# Side-chain replacements in a minibinder for a Bacteroidota N-acetyltransferase

The target is an N-acetyltransferase from Bacteroidota.

Target sequence: MKHTRLTDALHRLFYEAWALYEQAFPLEERRPLPWQLEIMPHASYHFEVILQEEELIGILLWWGFDEVRYVEHFATAPALRGKGYGKVILQAFTDRDTRPVLLEVEPPESKVNRRRIRFYERNGFCLNHHFYQQPPYHQGQPPLTLRLMSYPTPITAGEAAAFARRHHPLIYRTAQ

Starting minibinder: MTKKEKKELLKILDKILNKLYDEVEINQEKGNKKIIQKLFDAIVASMEIQTELKIEIYGKDLFGEQEKKQ

Here is the predicted structure of the unmutated complex.
Amino acid sequence: MKHTRLTDALHRLFYEAWALYEQAFPLEERRPLPWQLEIMPHASYHFEVILQEEELIGILLWWGFDEVRYVEHFATAPALRGKGYGKVILQAFTDRDTRPVLLEVEPPESKVNRRRIRFYERNGFCLNHHFYQQPPYHQGQPPLTLRLMSYPTPITAGEAAAFARRHHPLIYRTAQ
Amino acid sequence: MTKKEKKELLKILDKILNKLYDEVEINQEKGNKKIIQKLFDAIVASMEIQTELKIEIYGKDLFGEQEKKQ
């Protein structure tokens, strides 16, 4: 299993990964393509394609900051879901670096959401119950109310707020 | 344009994109940066058209297939 970081869209793998990205995430959870292209070379931003025998099996889009790794988008190829690839990719990611990991999930108000939370919990993530909102990618849309999950330990409300204050301006282009 | 016609255009754009990337690879080997930039502009435009067509066919929340949510 091989991960490859893309820093531009000049490789055919970007087109394949972008198709997977659009399939995996609704429009309100994605950057428009022009914005995505602008951030690709940013030193903190990692657009990773996950390959098995030259075949795209997943994408892992994340930000590496001094204190934390933030997983913005994580998806496996549709034909491979439920086959354990997500666990292998996630474990390789957490093992790669000692910095803690943050990611977002929808609140545990549906069976699908609870199943997704359990997946991360089985892989060492903790669900944090603090109020948290993701800024919108598109002008005029409201922020999304989500929950943070953290690896390997829970975080405080202050730490969640500090993460948002420190990094949301870069990630989501907030005016502040 | 009908939904069927939009789906047909998506397939045509896939073929165009494959050819455009083939030409990028060739011109990278030749070092022809001006041609590469033009090819890249065409790739981006083609991908943006695909996104708009998918929105028109499937709507903003779903591209016709997967388990995002209820």

The structures and binding effects described here are all computed predictions, not measurements.

## Design 1: M47W

How would M47W change the binder's engagement with the target?

Result: Predicted engagement is far weaker, so the starting design remains the parent, the best sequence so far.

On the binder's second helix, M47 nestles against target F14, Y15, W18 and L33. With tryptophan, no reliable binding arrangement emerges. Its rigid rings probably cannot fit where flexible methionine does.

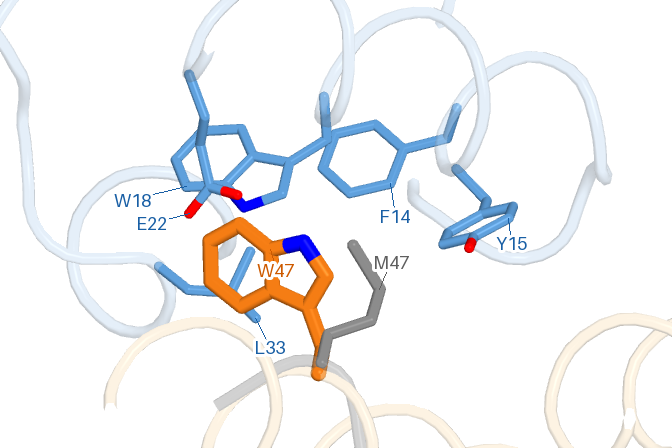
M47W laid onto the parent's pose, with the old side chain gray, the new one orange, and target F14, Y15, W18, E22 and L33 blue. In every panel, a dashed line is a polar contact in that particular model; the text counts only contacts that most of the models share.

## Design 2: D22Y

What is the expected effect of D22Y on binding?

Result: It is expected to diminish binding, and the parent stays.

D22, on the binder's first helix, forms a salt bridge with target R12, whereas tyrosine finds no lasting partner. Binder Q50 gains a hydrogen bond to target Y15, but that apparently cannot offset the lost charge pair.

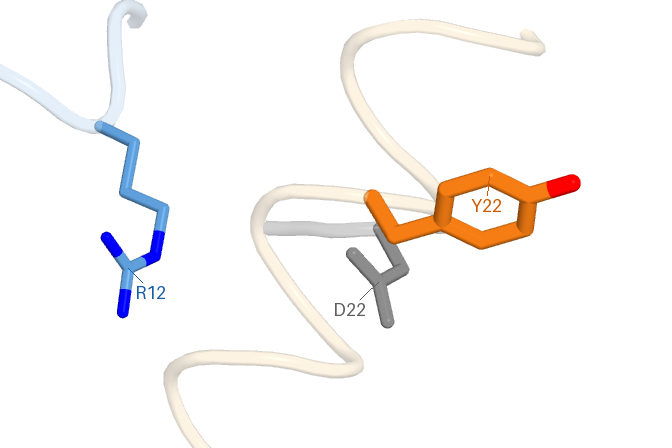
D22Y beside target R12.

## Design 3: Y21W/Q66N

Is Y21W/Q66N better than the parent, worse, or a tie?

Result: Far worse in the prediction, so neither replacement is kept.

The parent's first-helix Y21 hydrogen-bonds to the backbone of target A9 and lies against target L10, H11, R12 and Y15. Binder loop residue Q66 only grazes target Q23. The variant cannot be placed with confidence. Losing tyrosine's hydroxyl and fit is the likelier cause, though the replacements are not tested separately.

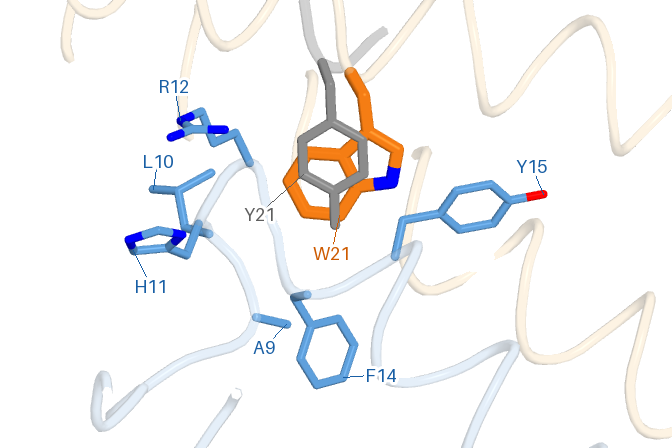
Y21W among target A9, L10, H11, R12, F14 and Y15.

## Design 4: E25D

Would E25D hurt the binder's grip on the target?

Result: No, binding is predicted to hold about steady. The parent keeps E25.

Both acids form a salt bridge from the first helix to target R12, suggesting that the shorter reach suffices. Elsewhere, binder I36 settles against target L10 and binder Q50 hydrogen-bonds to target Y15, while binder K68 loses its salt bridge to target E29.

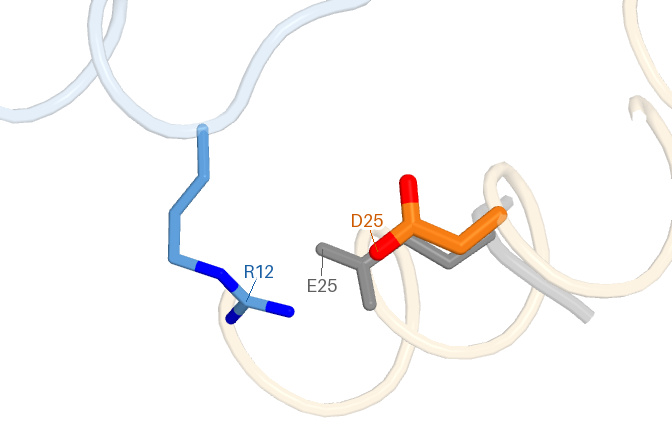
E25D beside target R12.

## Design 5: I36V

Does I36V reduce the binder's affinity for the target?

Result: No, predicted affinity increases, and this design becomes the parent.

At this second-helix position, isoleucine and the smaller valine both just brush target L10. The hydrogen bond from binder Q50 to target Y15 appears again, but it also accompanies D22Y and E25D, so the contacts do not clearly explain the gain.

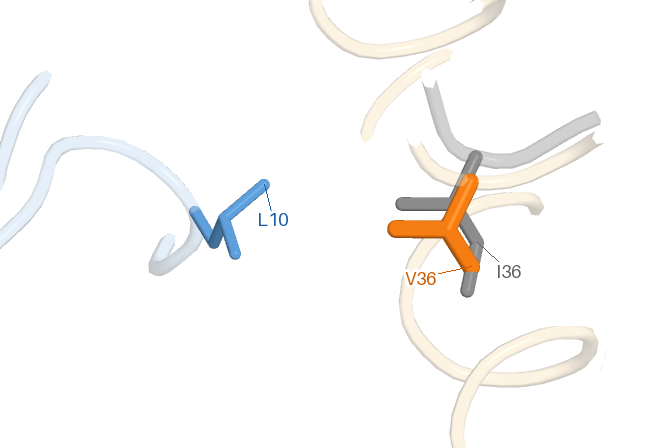
I36V near target L10.

## Design 6: Y21E/E67I

How would Y21E/E67I change engagement with the target?

Result: Modelled engagement weakens sharply, and both replacements are dropped.

Glutamate removes the binder ring that rests on target L10, H11, R12 and Y15. In the binder's loop, isoleucine cannot reproduce E67's salt bridge to target R81. No dependable complex is predicted. Either loss could matter, although both designs that replace Y21 fare badly.

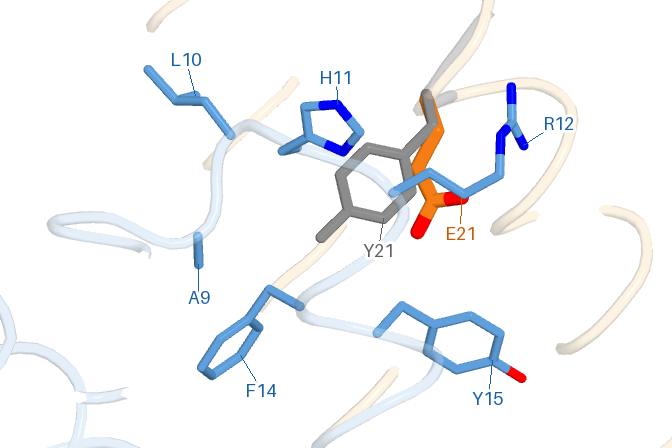
Y21E laid onto the parent's pose, with target A9, L10, H11, R12, F14 and Y15.

## Design 7: F40W

What should we expect F40W to do to binding?

Result: It is expected to diminish binding greatly, so the parent stands.

F40, on the binder's second helix, sits against target A9, L10 and L37. The tryptophan variant has no convincing placement, perhaps because its broader, fused rings crowd this patch.

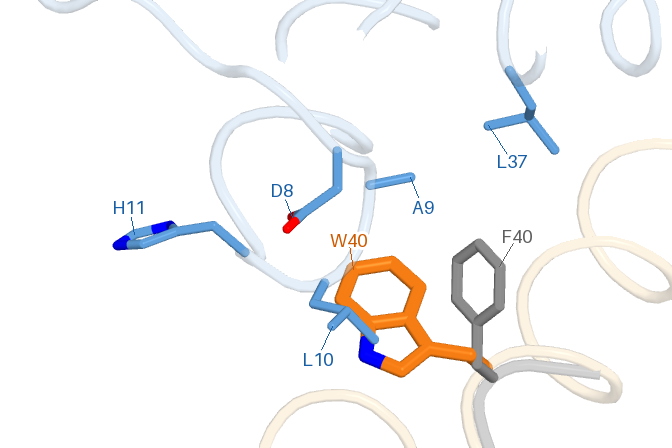
F40W laid onto the parent's pose, with target D8, A9, L10, H11 and L37.

## Design 8: Q70D

Better, worse or tie: where does Q70D land?

Result: Roughly a predicted tie, leaving the parent unchanged.

The binder's terminal Q70 skims target F74, A75, R116 and Y120, while aspartate skims target R115 instead. Such light contacts probably contribute little either way.

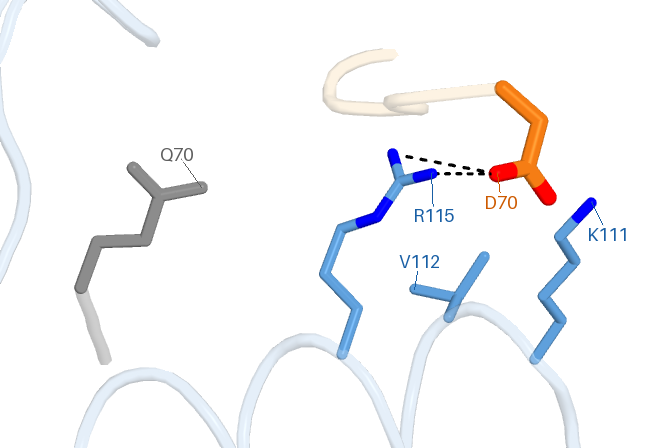
Q70D with the parent laid onto the new pose, near target K111, V112 and R115.

## Design 9: M47Y

Would M47Y loosen the binder's grip?

Result: Yes, predicted binding is much weaker, and M47 stays.

Tyrosine might seem a natural partner for target F14, Y15 and W18, which surround the methionine along with target L33. Yet, like tryptophan, it yields no trustworthy binding geometry. This hydrophobic site seems to prefer a slender, flexible chain.

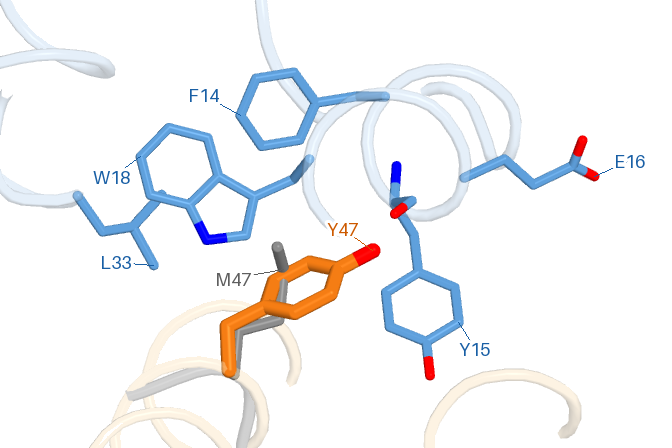
M47Y laid onto the parent's pose, with target F14, Y15, E16, W18 and L33.

## Design 10: V24Y

Does V24Y lower affinity for the target?

Result: Yes, computed affinity falls steeply, so the parent keeps valine.

V24, on the binder's first helix, makes only glancing contact with target L10. With tyrosine, the binder's placement becomes uncertain. A light contact need not mean spare room, and the large ring may obstruct the fit.

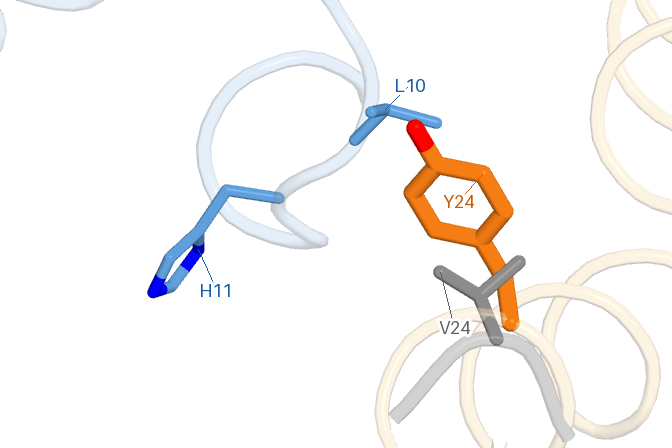
V24Y laid onto the parent's pose, with target L10 and H11.

## Design 11: F40R/L62G

How would F40R/L62G alter engagement with the target?

Result: It strengthens predicted engagement. Both replacements join I36V in the new parent.

Binder R40 keeps phenylalanine's contact with target L10 but gives up target A9 and L37. In the binder's loop, L62 grazes target R30, while glycine has no persistent contact. Binder V24 and V36 now rest against target L10 too.

Arginine's flexible stem may let the helices settle around that leucine in a way rigid tryptophan cannot. Glycine could also relax the loop, so neither replacement earns the credit alone.

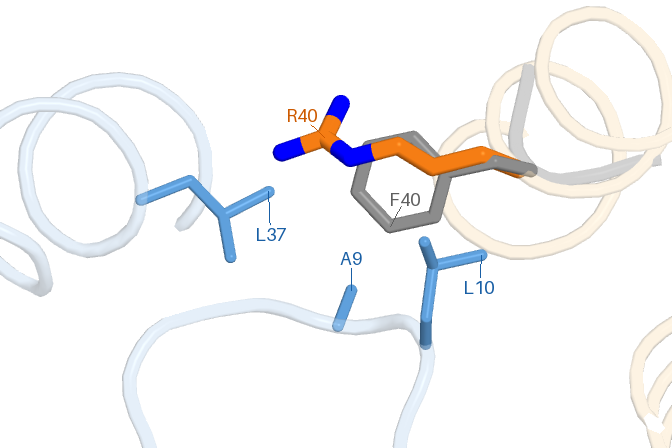
F40R beside target A9, L10 and L37.

## Design 12: E65R

What effect is E65R expected to have on binding?

Result: Essentially none is expected, and the parent stays.

Binder loop residue E65 lightly touches target Q23 and R81, while arginine brushes only Q23. Reversing the charge probably matters little because neither side chain is firmly engaged.

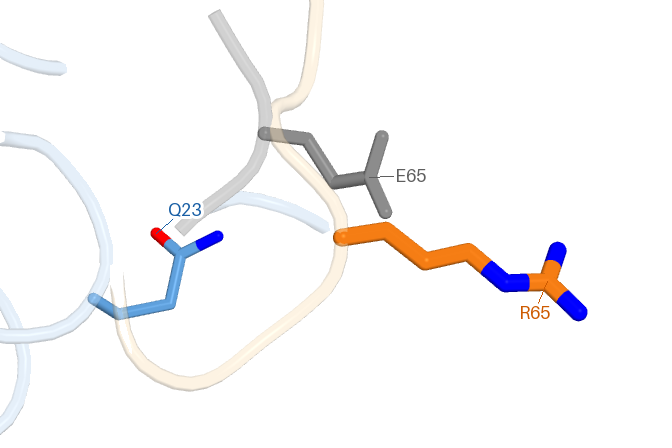
E65R near target Q23.

## Design 13: K69L/Q70D

Does K69L/Q70D rate as better, worse or a tie?

Result: About a tie in the prediction, so neither replacement carries forward.

In this parent's tail, K69 grazes target F25, F74 and R116, and Q70 leans on target F119. In the variant, L69 takes over the F119 contact, while D70 skims target G82, K83, G84 and R122. Trading one partner for another may explain the even outcome.

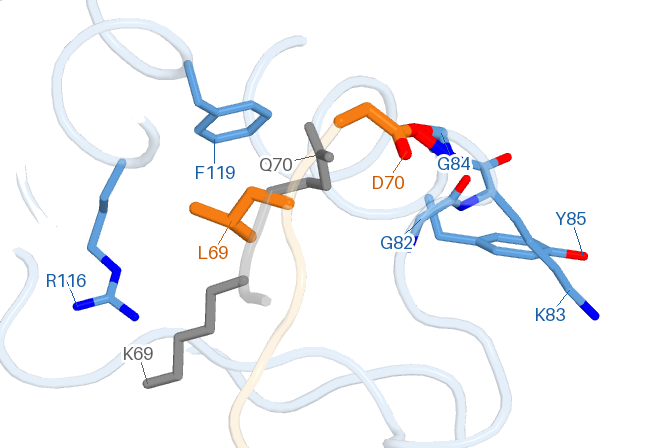
K69L/Q70D with the parent laid onto the new pose, near target G82, K83, G84, Y85, R116 and F119.

## Design 14: K19I

Would K19I hurt the binder's hold on the target?

Result: No, modelled binding stays about level. The parent keeps K19.

Neither lysine nor isoleucine makes sustained contact with the target from this first-helix position, which probably explains why losing the charge has so little effect.

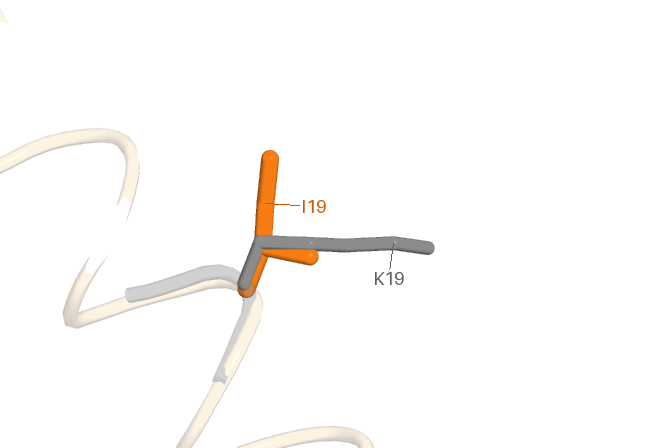
K19I, with no target residue close enough to be drawn.

## Design 15: D14F/K54W

Does D14F/K54W reduce the binder's affinity?

Result: Yes, predicted affinity drops sharply, and the parent is retained.

On the binder's first helix, D14 hydrogen-bonds to target Y15. On its second, K54 forms a salt bridge with target E22. The aromatic replacements cannot reproduce these pairings, and no credible complex emerges. Lost polar contacts or added bulk at either position could be responsible.

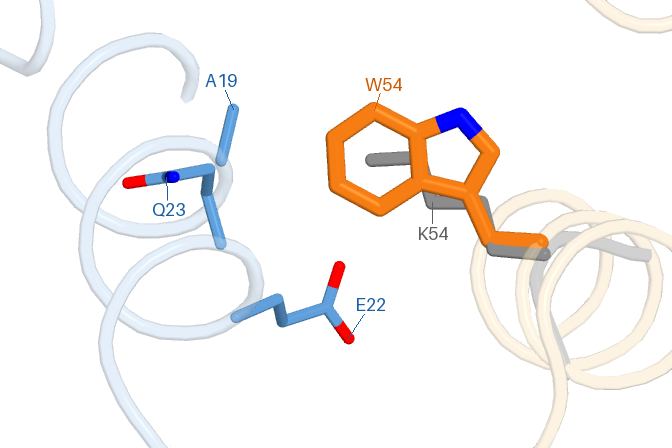
K54W laid onto the parent's pose, with target A19, E22 and Q23.

## The I36V/F40R/L62G complex

The best design overall is design 11, carrying I36V/F40R/L62G. It is predicted to bind far better than the start, with a confidently modelled interface.

Final sequence: MTKKEKKELLKILDKILNKLYDEVEINQEKGNKKIVQKLRDAIVASMEIQTELKIEIYGKDGFGEQEKKQ

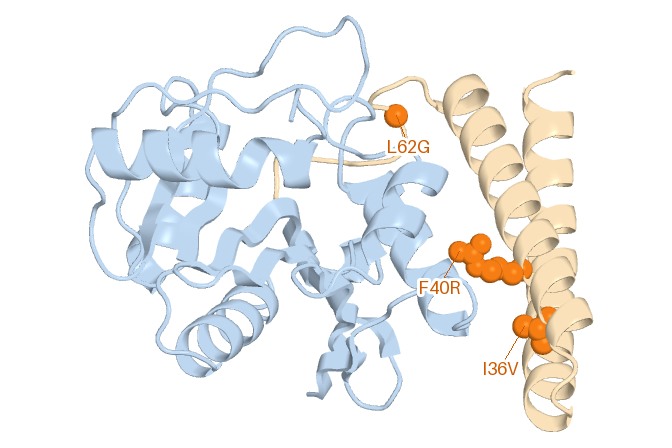
The whole final complex, with the target pale blue, the binder pale orange, and the side chains that differ from the start as orange spheres.

## What this target wants from a binder

The predictions favor an interface built around binder Y21 and M47. Tyrosine offers a ring to the target's L10, H11, R12 and Y15, plus a hydrogen bond to its A9 backbone. Methionine supplies a flexible hydrophobic chain for target F14, Y15, W18 and L33.

Around that core, the favored design pairs acids at binder positions 22 and 25 with target R12, and either acid serves at 25. Binder D14 and Q50 hydrogen-bond to target Y15, binder T51 and K54 make polar contacts with target E22, and binder I55 and K60 hold target L27. Valines at binder positions 24 and 36 gather around target L10 with R40, whose benefit is seen only alongside G62.

The predictions argue against large rings at binder positions 24 and 47, tryptophan at 40 and tyrosine at 22. Replacing binder Y21, D14 or K54 also looks risky, though that evidence comes from paired replacements. The changes tried at binder positions 19, 65, 69 and 70 make little difference to predicted binding.